The surface this binder covered was a largely helical patch of the target, with an exposed tryptophan, several glutamates nearby, an adjoining loop and the C-terminal tail. The target was a peptidoglycan binding-like domain-containing protein from Cyanophyceae (possibly one domain of it), and the binder was a 74-residue minibinder. Every structure here, and every gain, loss or tie, was computed rather than measured.

Target sequence: MTNYKNSEIRSILNGLGYRSHLNSNDLDFPISQDESDLTDEPTRKAIMKFQVDYDLTVDGVVGQQTMAKMQEEMNVLHEELNWIMGTNISLDQPFYGRKTINAVQQFQRRYIITIDGLASFALREELFETLQDNAQATSTNTAVI

Starting binder: RRRKVRAGRLSSFEDLRQQVRDLLAEVGVTYEEFMTERNAYYSALEESGDEEEPFSSFVFLIRYLRAVLAAQAQ

Predicted starting complex, target first:
Amino acid sequence: MTNYKNSEIRSILNGLGYRSHLNSNDLDFPISQDESDLTDEPTRKAIMKFQVDYDLTVDGVVGQQTMAKMQEEMNVLHEELNWIMGTNISLDQPFYGRKTINAVQQFQRRYIITIDGLASFALREELFETLQDNAQATSTNTAVI
Amino acid sequence: RRRKVRAGRLSSFEDLRQQVRDLLAEVGVTYEEFMTERNAYYSALEESGDEEEPFSSFVFLIRYLRAVLAAQAQ
């Protein structure tokens, strides 16, 4: 796994709800094609908010600790979606892409939530709770096997 | 409701994987064998190009286990 490109970091921040479409020129939001340095105010603020949420050093810079946490969060998100929604998102390169958006939209539609394709903090909490519920139900259903 | 999305989620996924391994072991199937079948199923759905919403991997697991047990009973 190599480090994320700046566009991939922007897409992750967008998709996880840390950057608003109102503060970006991304034509296919949350997917970003913007490779410029991560120093614009909306992006720096988004990085800092992510760092606060994950109890990292809050410096607005995507260093190795922040990079690793983004990779970890995206892996967990993709695994949750694969288990809950029956998707097949690759876990080797965990970025916020079209398959991520589609799976999030499927979850949102099924649970009658705003269908924006964004795995915001609140949506990620719902995913985690749903995973726990399904895992418990599976354990109960297989006890008779 | 808390903004603590950290180690708890990771631990839950490791616990899930272990629960699945334990269930599969009861029918003599490795986690790798199961994942191969699961991935093949969902890849075929993707290639068909027209799929209704696929059922969850939890549903797939239950059906898979039942199918393996039925085959072993014969």

Each trial was built on and compared with the reference, meaning the best design up to that point, initially the starting binder.

## Trial 1: Arg38→Gly

Predicted affinity following Arg38→Gly turned out far lower. In binder helix 2, the arginine had hydrogen-bonded to the target's Asn88 and Thr87 backbone. The variant could not be placed reliably, probably because glycine has no side chain to make those bonds and tends to destabilize helices.

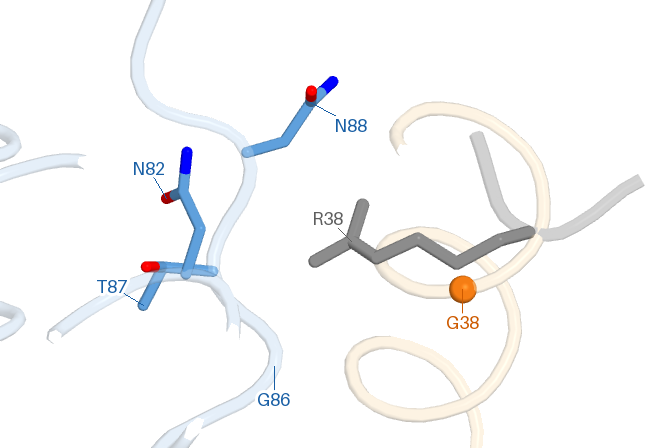
Arg38→Gly near target Asn82, Gly86, Thr87 and Asn88, with the old side chain gray, the new residue orange and target residues blue. The close-ups each come from a single predicted structure, whose polar contacts are dashed; some don't hold up in repeat predictions, and the text doesn't count them.

## Trial 2: Phe58→Leu

Predicted affinity for the Phe58→Leu variant went down sharply. The ring, in binder helix 3, had rested against target Trp83, Leu131, Asn134, Ala135 and Thr138. Leucine gave no dependable binding mode, suggesting that hydrophobicity without the broad ring was insufficient here.

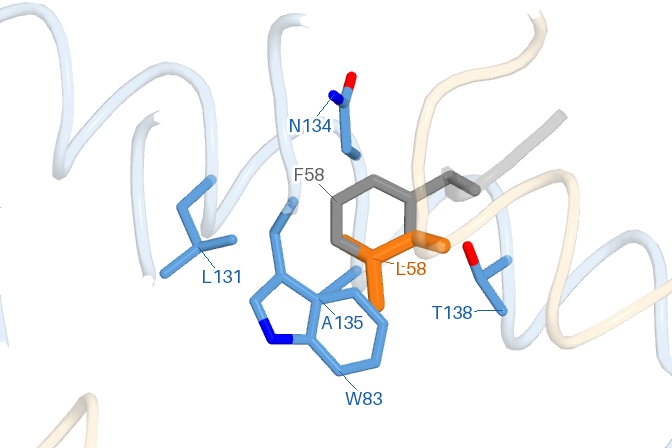
Phe58→Leu among target Trp83, Leu131, Asn134, Ala135 and Thr138.

## Trial 3: Arg17→His

Under Arg17→His, the modelled interface became stronger, and the substitution was kept. This helix 1 residue exchanged a salt bridge with target Glu79 for a hydrogen bond, hardly an obvious gain. The benefit may have arisen elsewhere, as binder Arg2 and Arg3 gained salt bridges to target Asp53 and Asp55, respectively.

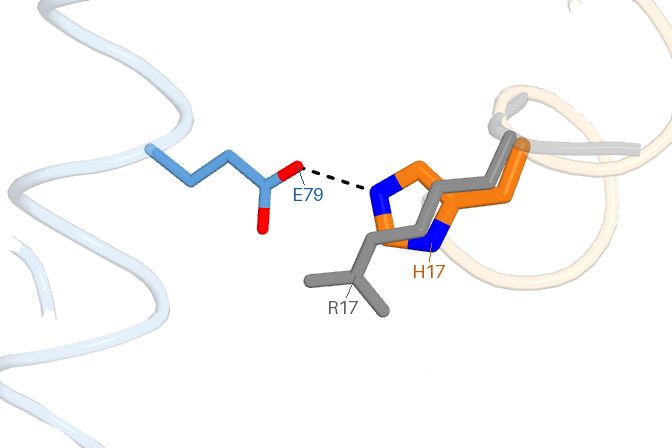
Arg17→His beside target Glu79.

## Trial 4: Phe13→Val

Phe13→Val was tried, and binding rose, per the model. Phenylalanine in helix 1 had touched target Val76, Glu79, Glu80 and Leu131, whereas valine kept only Glu79. The smaller residue perhaps let its neighbours settle, since binder Leu10 now reached target Val76 and binder Leu16 reached target Leu131. Val13 joined His17 in the reference.

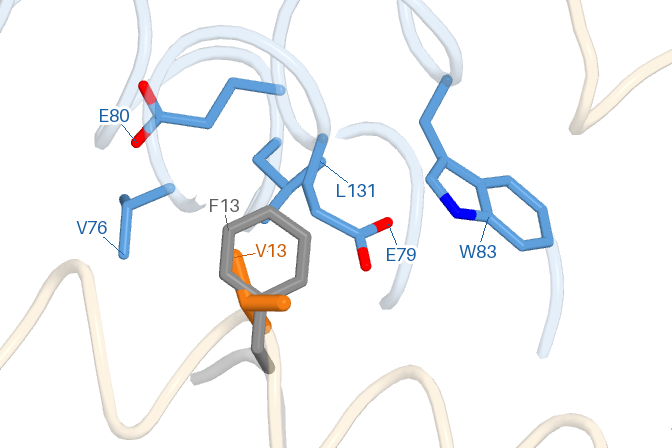
Phe13→Val with target Val76, Glu79, Glu80, Trp83 and Leu131.

## Trial 5: Ala7→Phe

As for Ala7→Phe, predicted binding was essentially unaffected. Alanine in the binder's N-terminal loop had lacked a stable partner, while phenylalanine met target Ala135 and Thr138 and made a backbone hydrogen bond to Ser139. However, the binder shifted and its Arg2 lost target Asp53 and Phe121, possibly cancelling the gain. The reference stood.

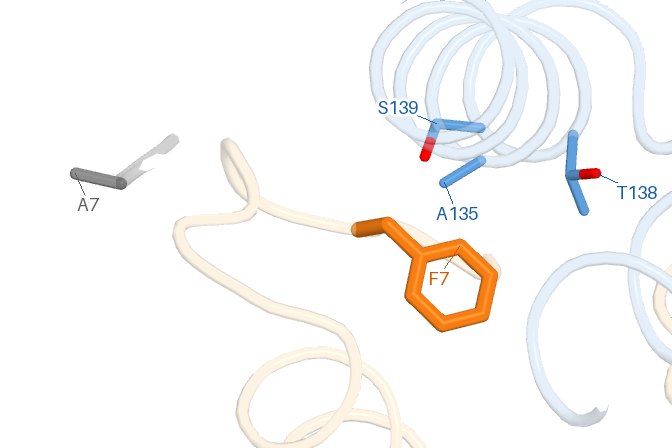
Ala7→Phe near target Ala135, Thr138 and Ser139, with the old binder overlaid on the new pose.

## Trial 6: Leu10→Glu

With Leu10→Glu in place, the binder was predicted to bind about as well, and leucine stayed. This loop position traded hydrophobic contact with target Val76 for a negative charge near target Glu72. That looked unfavorable, but a flexible loop may have left the charge well solvated.

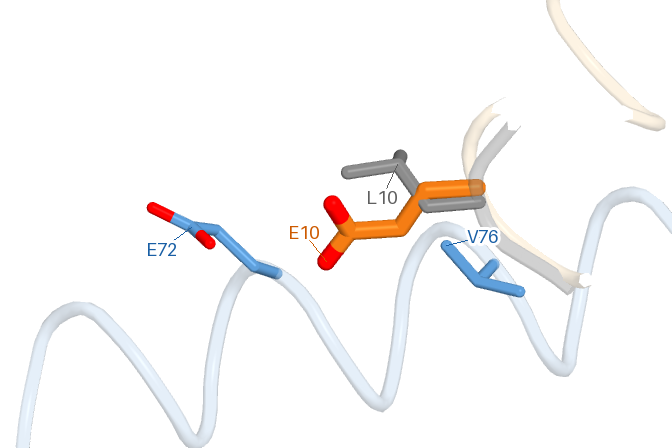
Leu10→Glu near target Glu72 and Val76.

## Trial 7: Arg2→Asp + Phe58→Asp + Leu61→Phe

Computed affinity following Arg2→Asp + Phe58→Asp + Leu61→Phe turned out much lower. Binder Asp2 faced target Asp53 with a like charge, replacing a salt bridge. Binder Asp58 kept target Asn134 but lost Trp83, Leu131 and Ala135, although the new Phe61 reached target Trp83 and Thr138. Given trial 2, losing Phe58 was a likely contributor, but its share was not isolated.

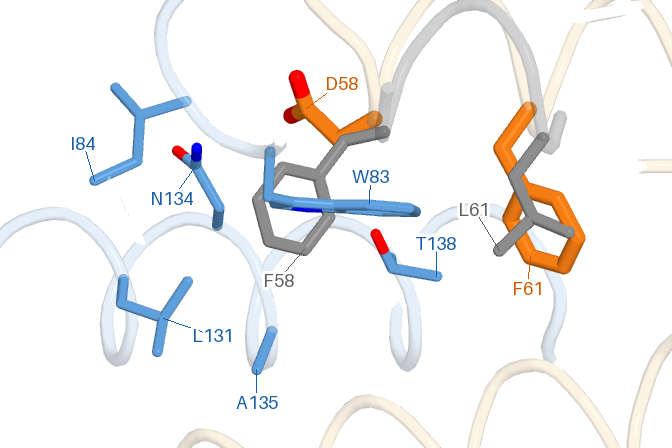
Phe58→Asp + Leu61→Phe around target Trp83, Leu131, Asn134 and Thr138.

## Trial 8: Val5→Trp + Val13→Trp + Phe34→Tyr

Predicted affinity for the Val5→Trp + Val13→Trp + Phe34→Tyr variant fell steeply. Both tryptophans touched more of the target, Trp5 adding target Arg124 and Phe128, and Trp13 adding target Val76, Glu80, Trp83 and Leu131. In helix 2, Tyr34 only grazed target Trp83, where phenylalanine had packed. Crowding at position 13 would fit trial 4, though any of the substitutions could have contributed.

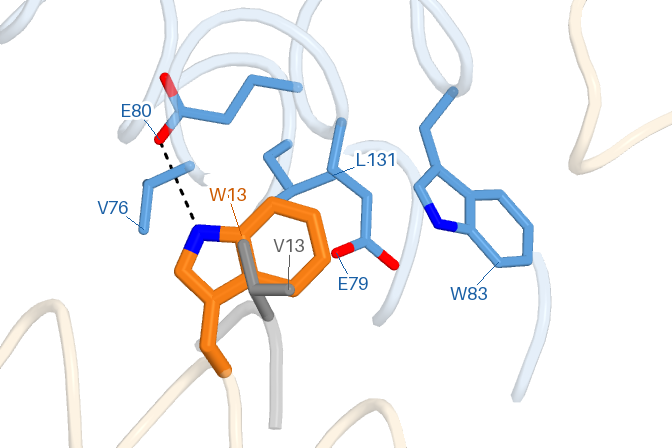
Val13→Trp with target Val76, Glu79, Glu80, Trp83 and Leu131.

## Trial 9: Leu69→Phe

Under Leu69→Phe, the modelled interface became neither clearly stronger nor weaker. Both side chains lay against target Ile145 from near the end of helix 3. Leucine apparently supplied enough hydrophobic surface already, and it was retained.

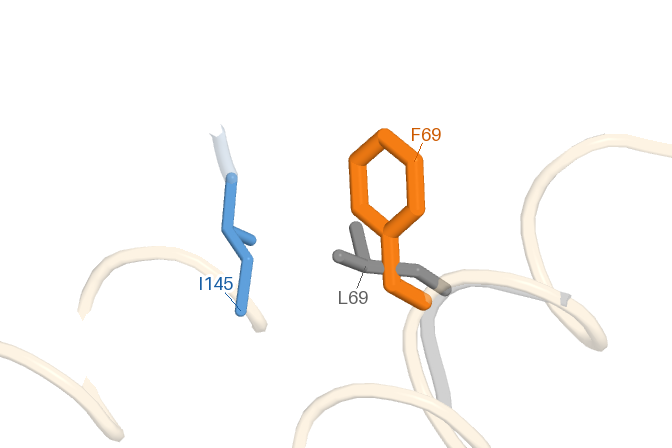
Leu69→Phe beside target Ile145.

## Trial 10: Leu10→Ile + Val13→Tyr + Ile62→Ser

Leu10→Ile + Val13→Tyr + Ile62→Ser was tried, and modelled binding dropped heavily. Binder position 10 lost its packing against target Val76, while Tyr13 packed only against target Glu79, as valine had. Position 62 in helix 3 became polar and still just brushed target Thr138 and Thr142. Poorer hydrophobic packing was a possible cause, with no single substitution clearly responsible.

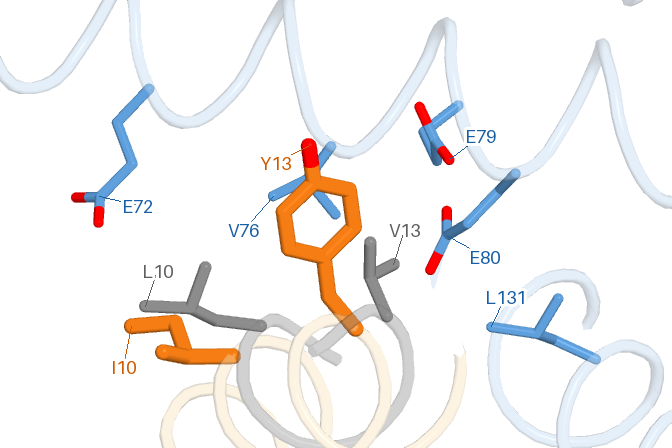
Val13→Tyr + Leu10→Ile near target Glu72, Val76, Glu79, Glu80 and Leu131.

## Trial 11: Arg2→His

In the case of Arg2→His, computed binding hardly moved, so arginine stayed. Histidine replaced the salt bridge to target Asp53 with a hydrogen bond and kept contact with target Phe121. It also removed a like charge near target Arg124, which may have balanced the exchange.

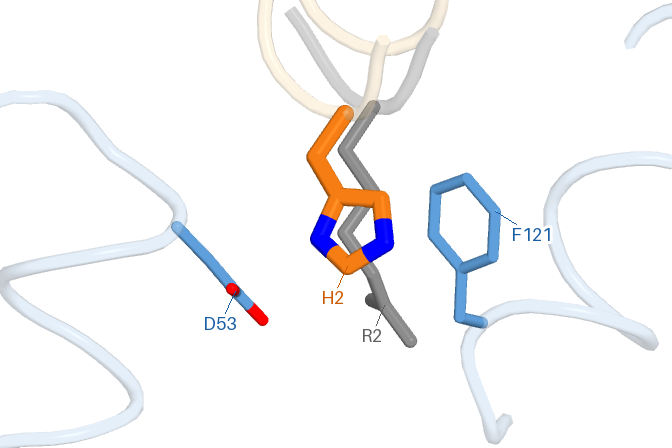
Arg2→His with target Asp53 and Phe121.

## Trial 12: Ser56→Pro

With Ser56→Pro in place, the binder was expected to bind far worse, and no convincing complex emerged. Serine, just before helix 3, had only skimmed target Trp83, Ile84 and Gly86, so its contacts explained little. Proline may have distorted the backbone that let binder Ser57 hydrogen-bond to target Asn82 and Trp83.

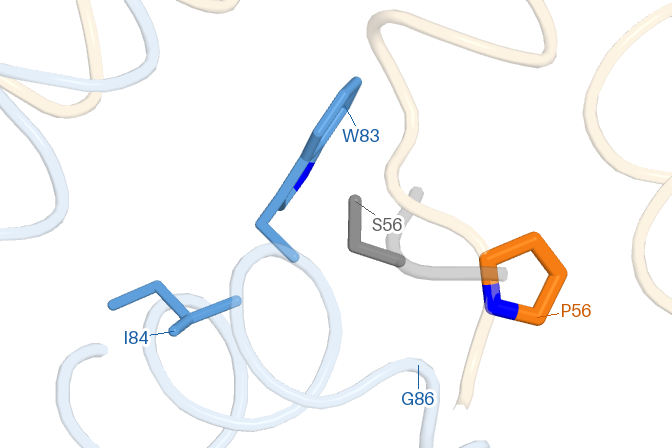
Ser56→Pro overlaid on the earlier pose, near target Trp83, Ile84 and Gly86.

## Trial 13: Glu26→Trp

Predicted affinity following Glu26→Trp turned out roughly unchanged, and the substitution was left behind. The helix 1 glutamate had scarcely reached target Ile145, and tryptophan found no lasting contact. At this edge of the interface, a large ring seemingly had nothing to cover.

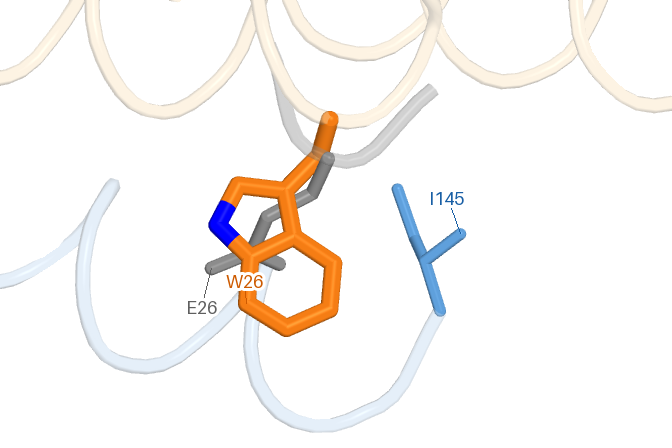
Glu26→Trp near target Ile145.

## Trial 14: Arg9→Asp + Leu10→Tyr + Ser57→Trp

Predicted affinity for the Arg9→Asp + Leu10→Tyr + Ser57→Trp variant went down greatly. The binder shifted, and its position 9 lost salt bridges to target Glu73 and Glu80. Binder Trp57 kept the backbone bond with target Trp83 but lost serine's bond to Asn82. These losses probably outweighed a new hydrogen bond from binder Tyr10 to the target's Glu72 backbone.

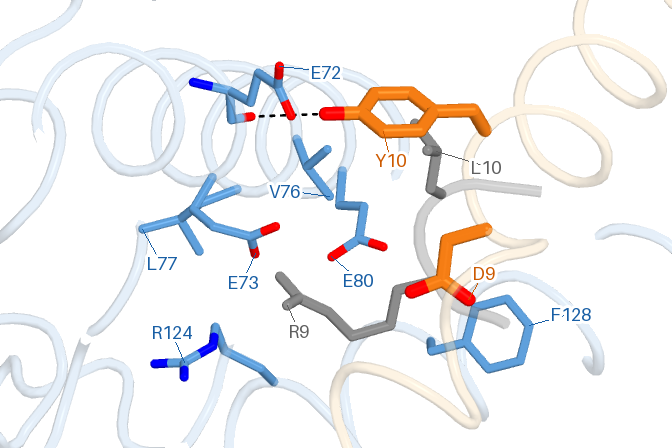
Arg9→Asp + Leu10→Tyr near target Glu72, Glu73, Val76, Glu80 and Phe128.

## Trial 15: Arg38→Glu

Under Arg38→Glu, the modelled interface became much weaker. The hydrogen bonds to target Thr87 and Asn88 disappeared and the binder moved. Glutamate suits a helix but cannot donate hydrogen bonds as arginine does, so this result and trial 1 together pointed to the arginine side chain itself.

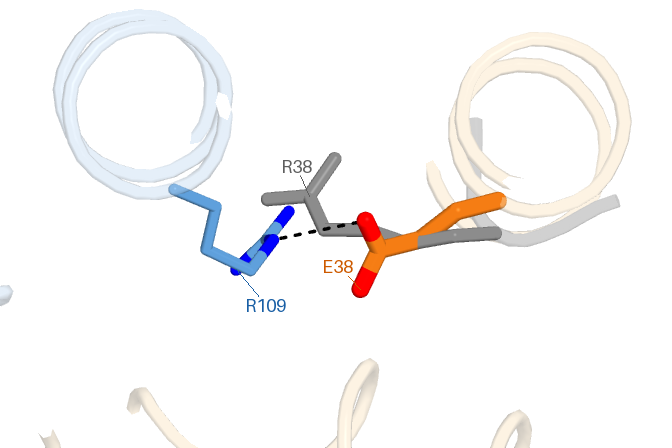
Arg38→Glu with target Arg109, the old binder overlaid on the new pose.

## Trial 16: Arg3→Leu + Ala7→Phe + Phe55→Glu

Arg3→Leu + Ala7→Phe + Phe55→Glu was tried, and binding rose, per the model, making this the reference. The pose shifted, and the binder's N-terminal loop now followed the target's tail. Position 3 gave up its salt bridge with target Asp55 for packing and a backbone hydrogen bond with Ile145, while binder Val5 paired backbones with target Ala143.

Binder Phe7 again met target Ala135, Thr138 and Ser139, and loop position 55 remained marginal near target Gly86. Since Ala7→Phe alone had been neutral, the gain appeared to need at least one of its companions.

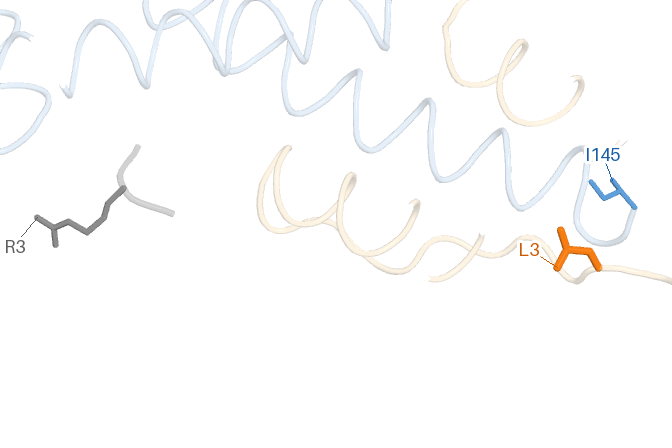
Arg3→Leu beside target Ile145, with the old binder overlaid on the new pose.

## Trial 17: Leu10→Phe

With Leu10→Phe in place, the binder was predicted to bind much the same. Leucine by now sat against target Phe128, Leu131 and Gln132. Phenylalanine added target Ala135 and a backbone hydrogen bond to Gln132, but binder Val13 and Phe34 lost packing, perhaps offsetting this. Leucine was kept.

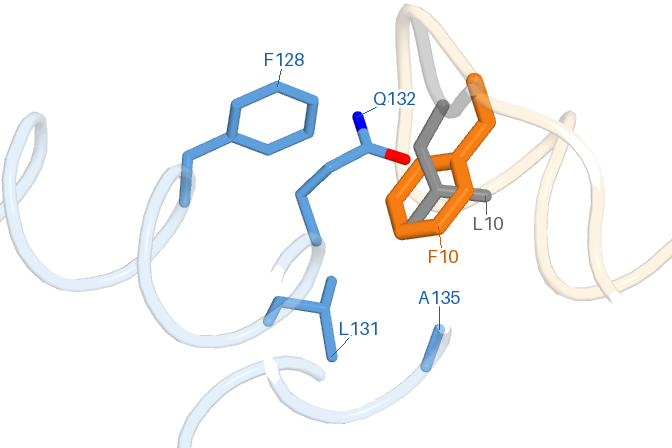
Leu10→Phe with target Phe128, Leu131, Gln132 and Ala135.

## The final design and what the target wants

The best design came from trial 16 and carried Arg3→Leu + Ala7→Phe + Phe13→Val + Arg17→His + Phe55→Glu. Its predicted binding was far better than the starting binder's, with a confidently modelled interface.

Final binder: RRLKVRFGRLSSVEDLHQQVRDLLAEVGVTYEEFMTERNAYYSALEESGDEEEPESSFVFLIRYLRAVLAAQAQ

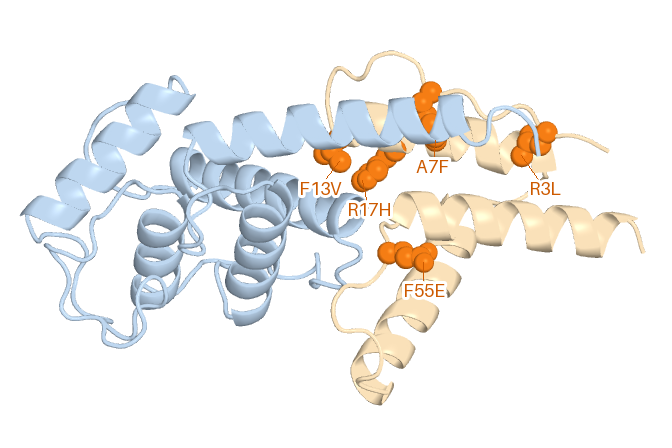
The final complex, with the target pale blue, the binder pale orange and the side chains that differ from the start as orange spheres.

The predictions favored a hydrophobic cluster around target Trp83 and Leu131, with an aromatic ring at binder position 58, alongside Arg38 donating hydrogen bonds around target Thr87 and Asn88. They preferred compact valine to phenylalanine at binder position 13, and histidine to arginine at 17. In the best model, binder Ser57 held the target's backbone, binder Glu46 and Glu53 paired with target Lys99 and Arg109, and the binder's hydrophobic Leu3, Val5 and Phe7 lined the target's last helix and tail.

The predictions argued against replacing binder Arg38 or Phe58, against proline at 56 and, less certainly, against bulky residues in general at 13. Larger rings at 10, 26 or 69 brought no computed benefit, so extra contact was best judged together with whatever it displaced.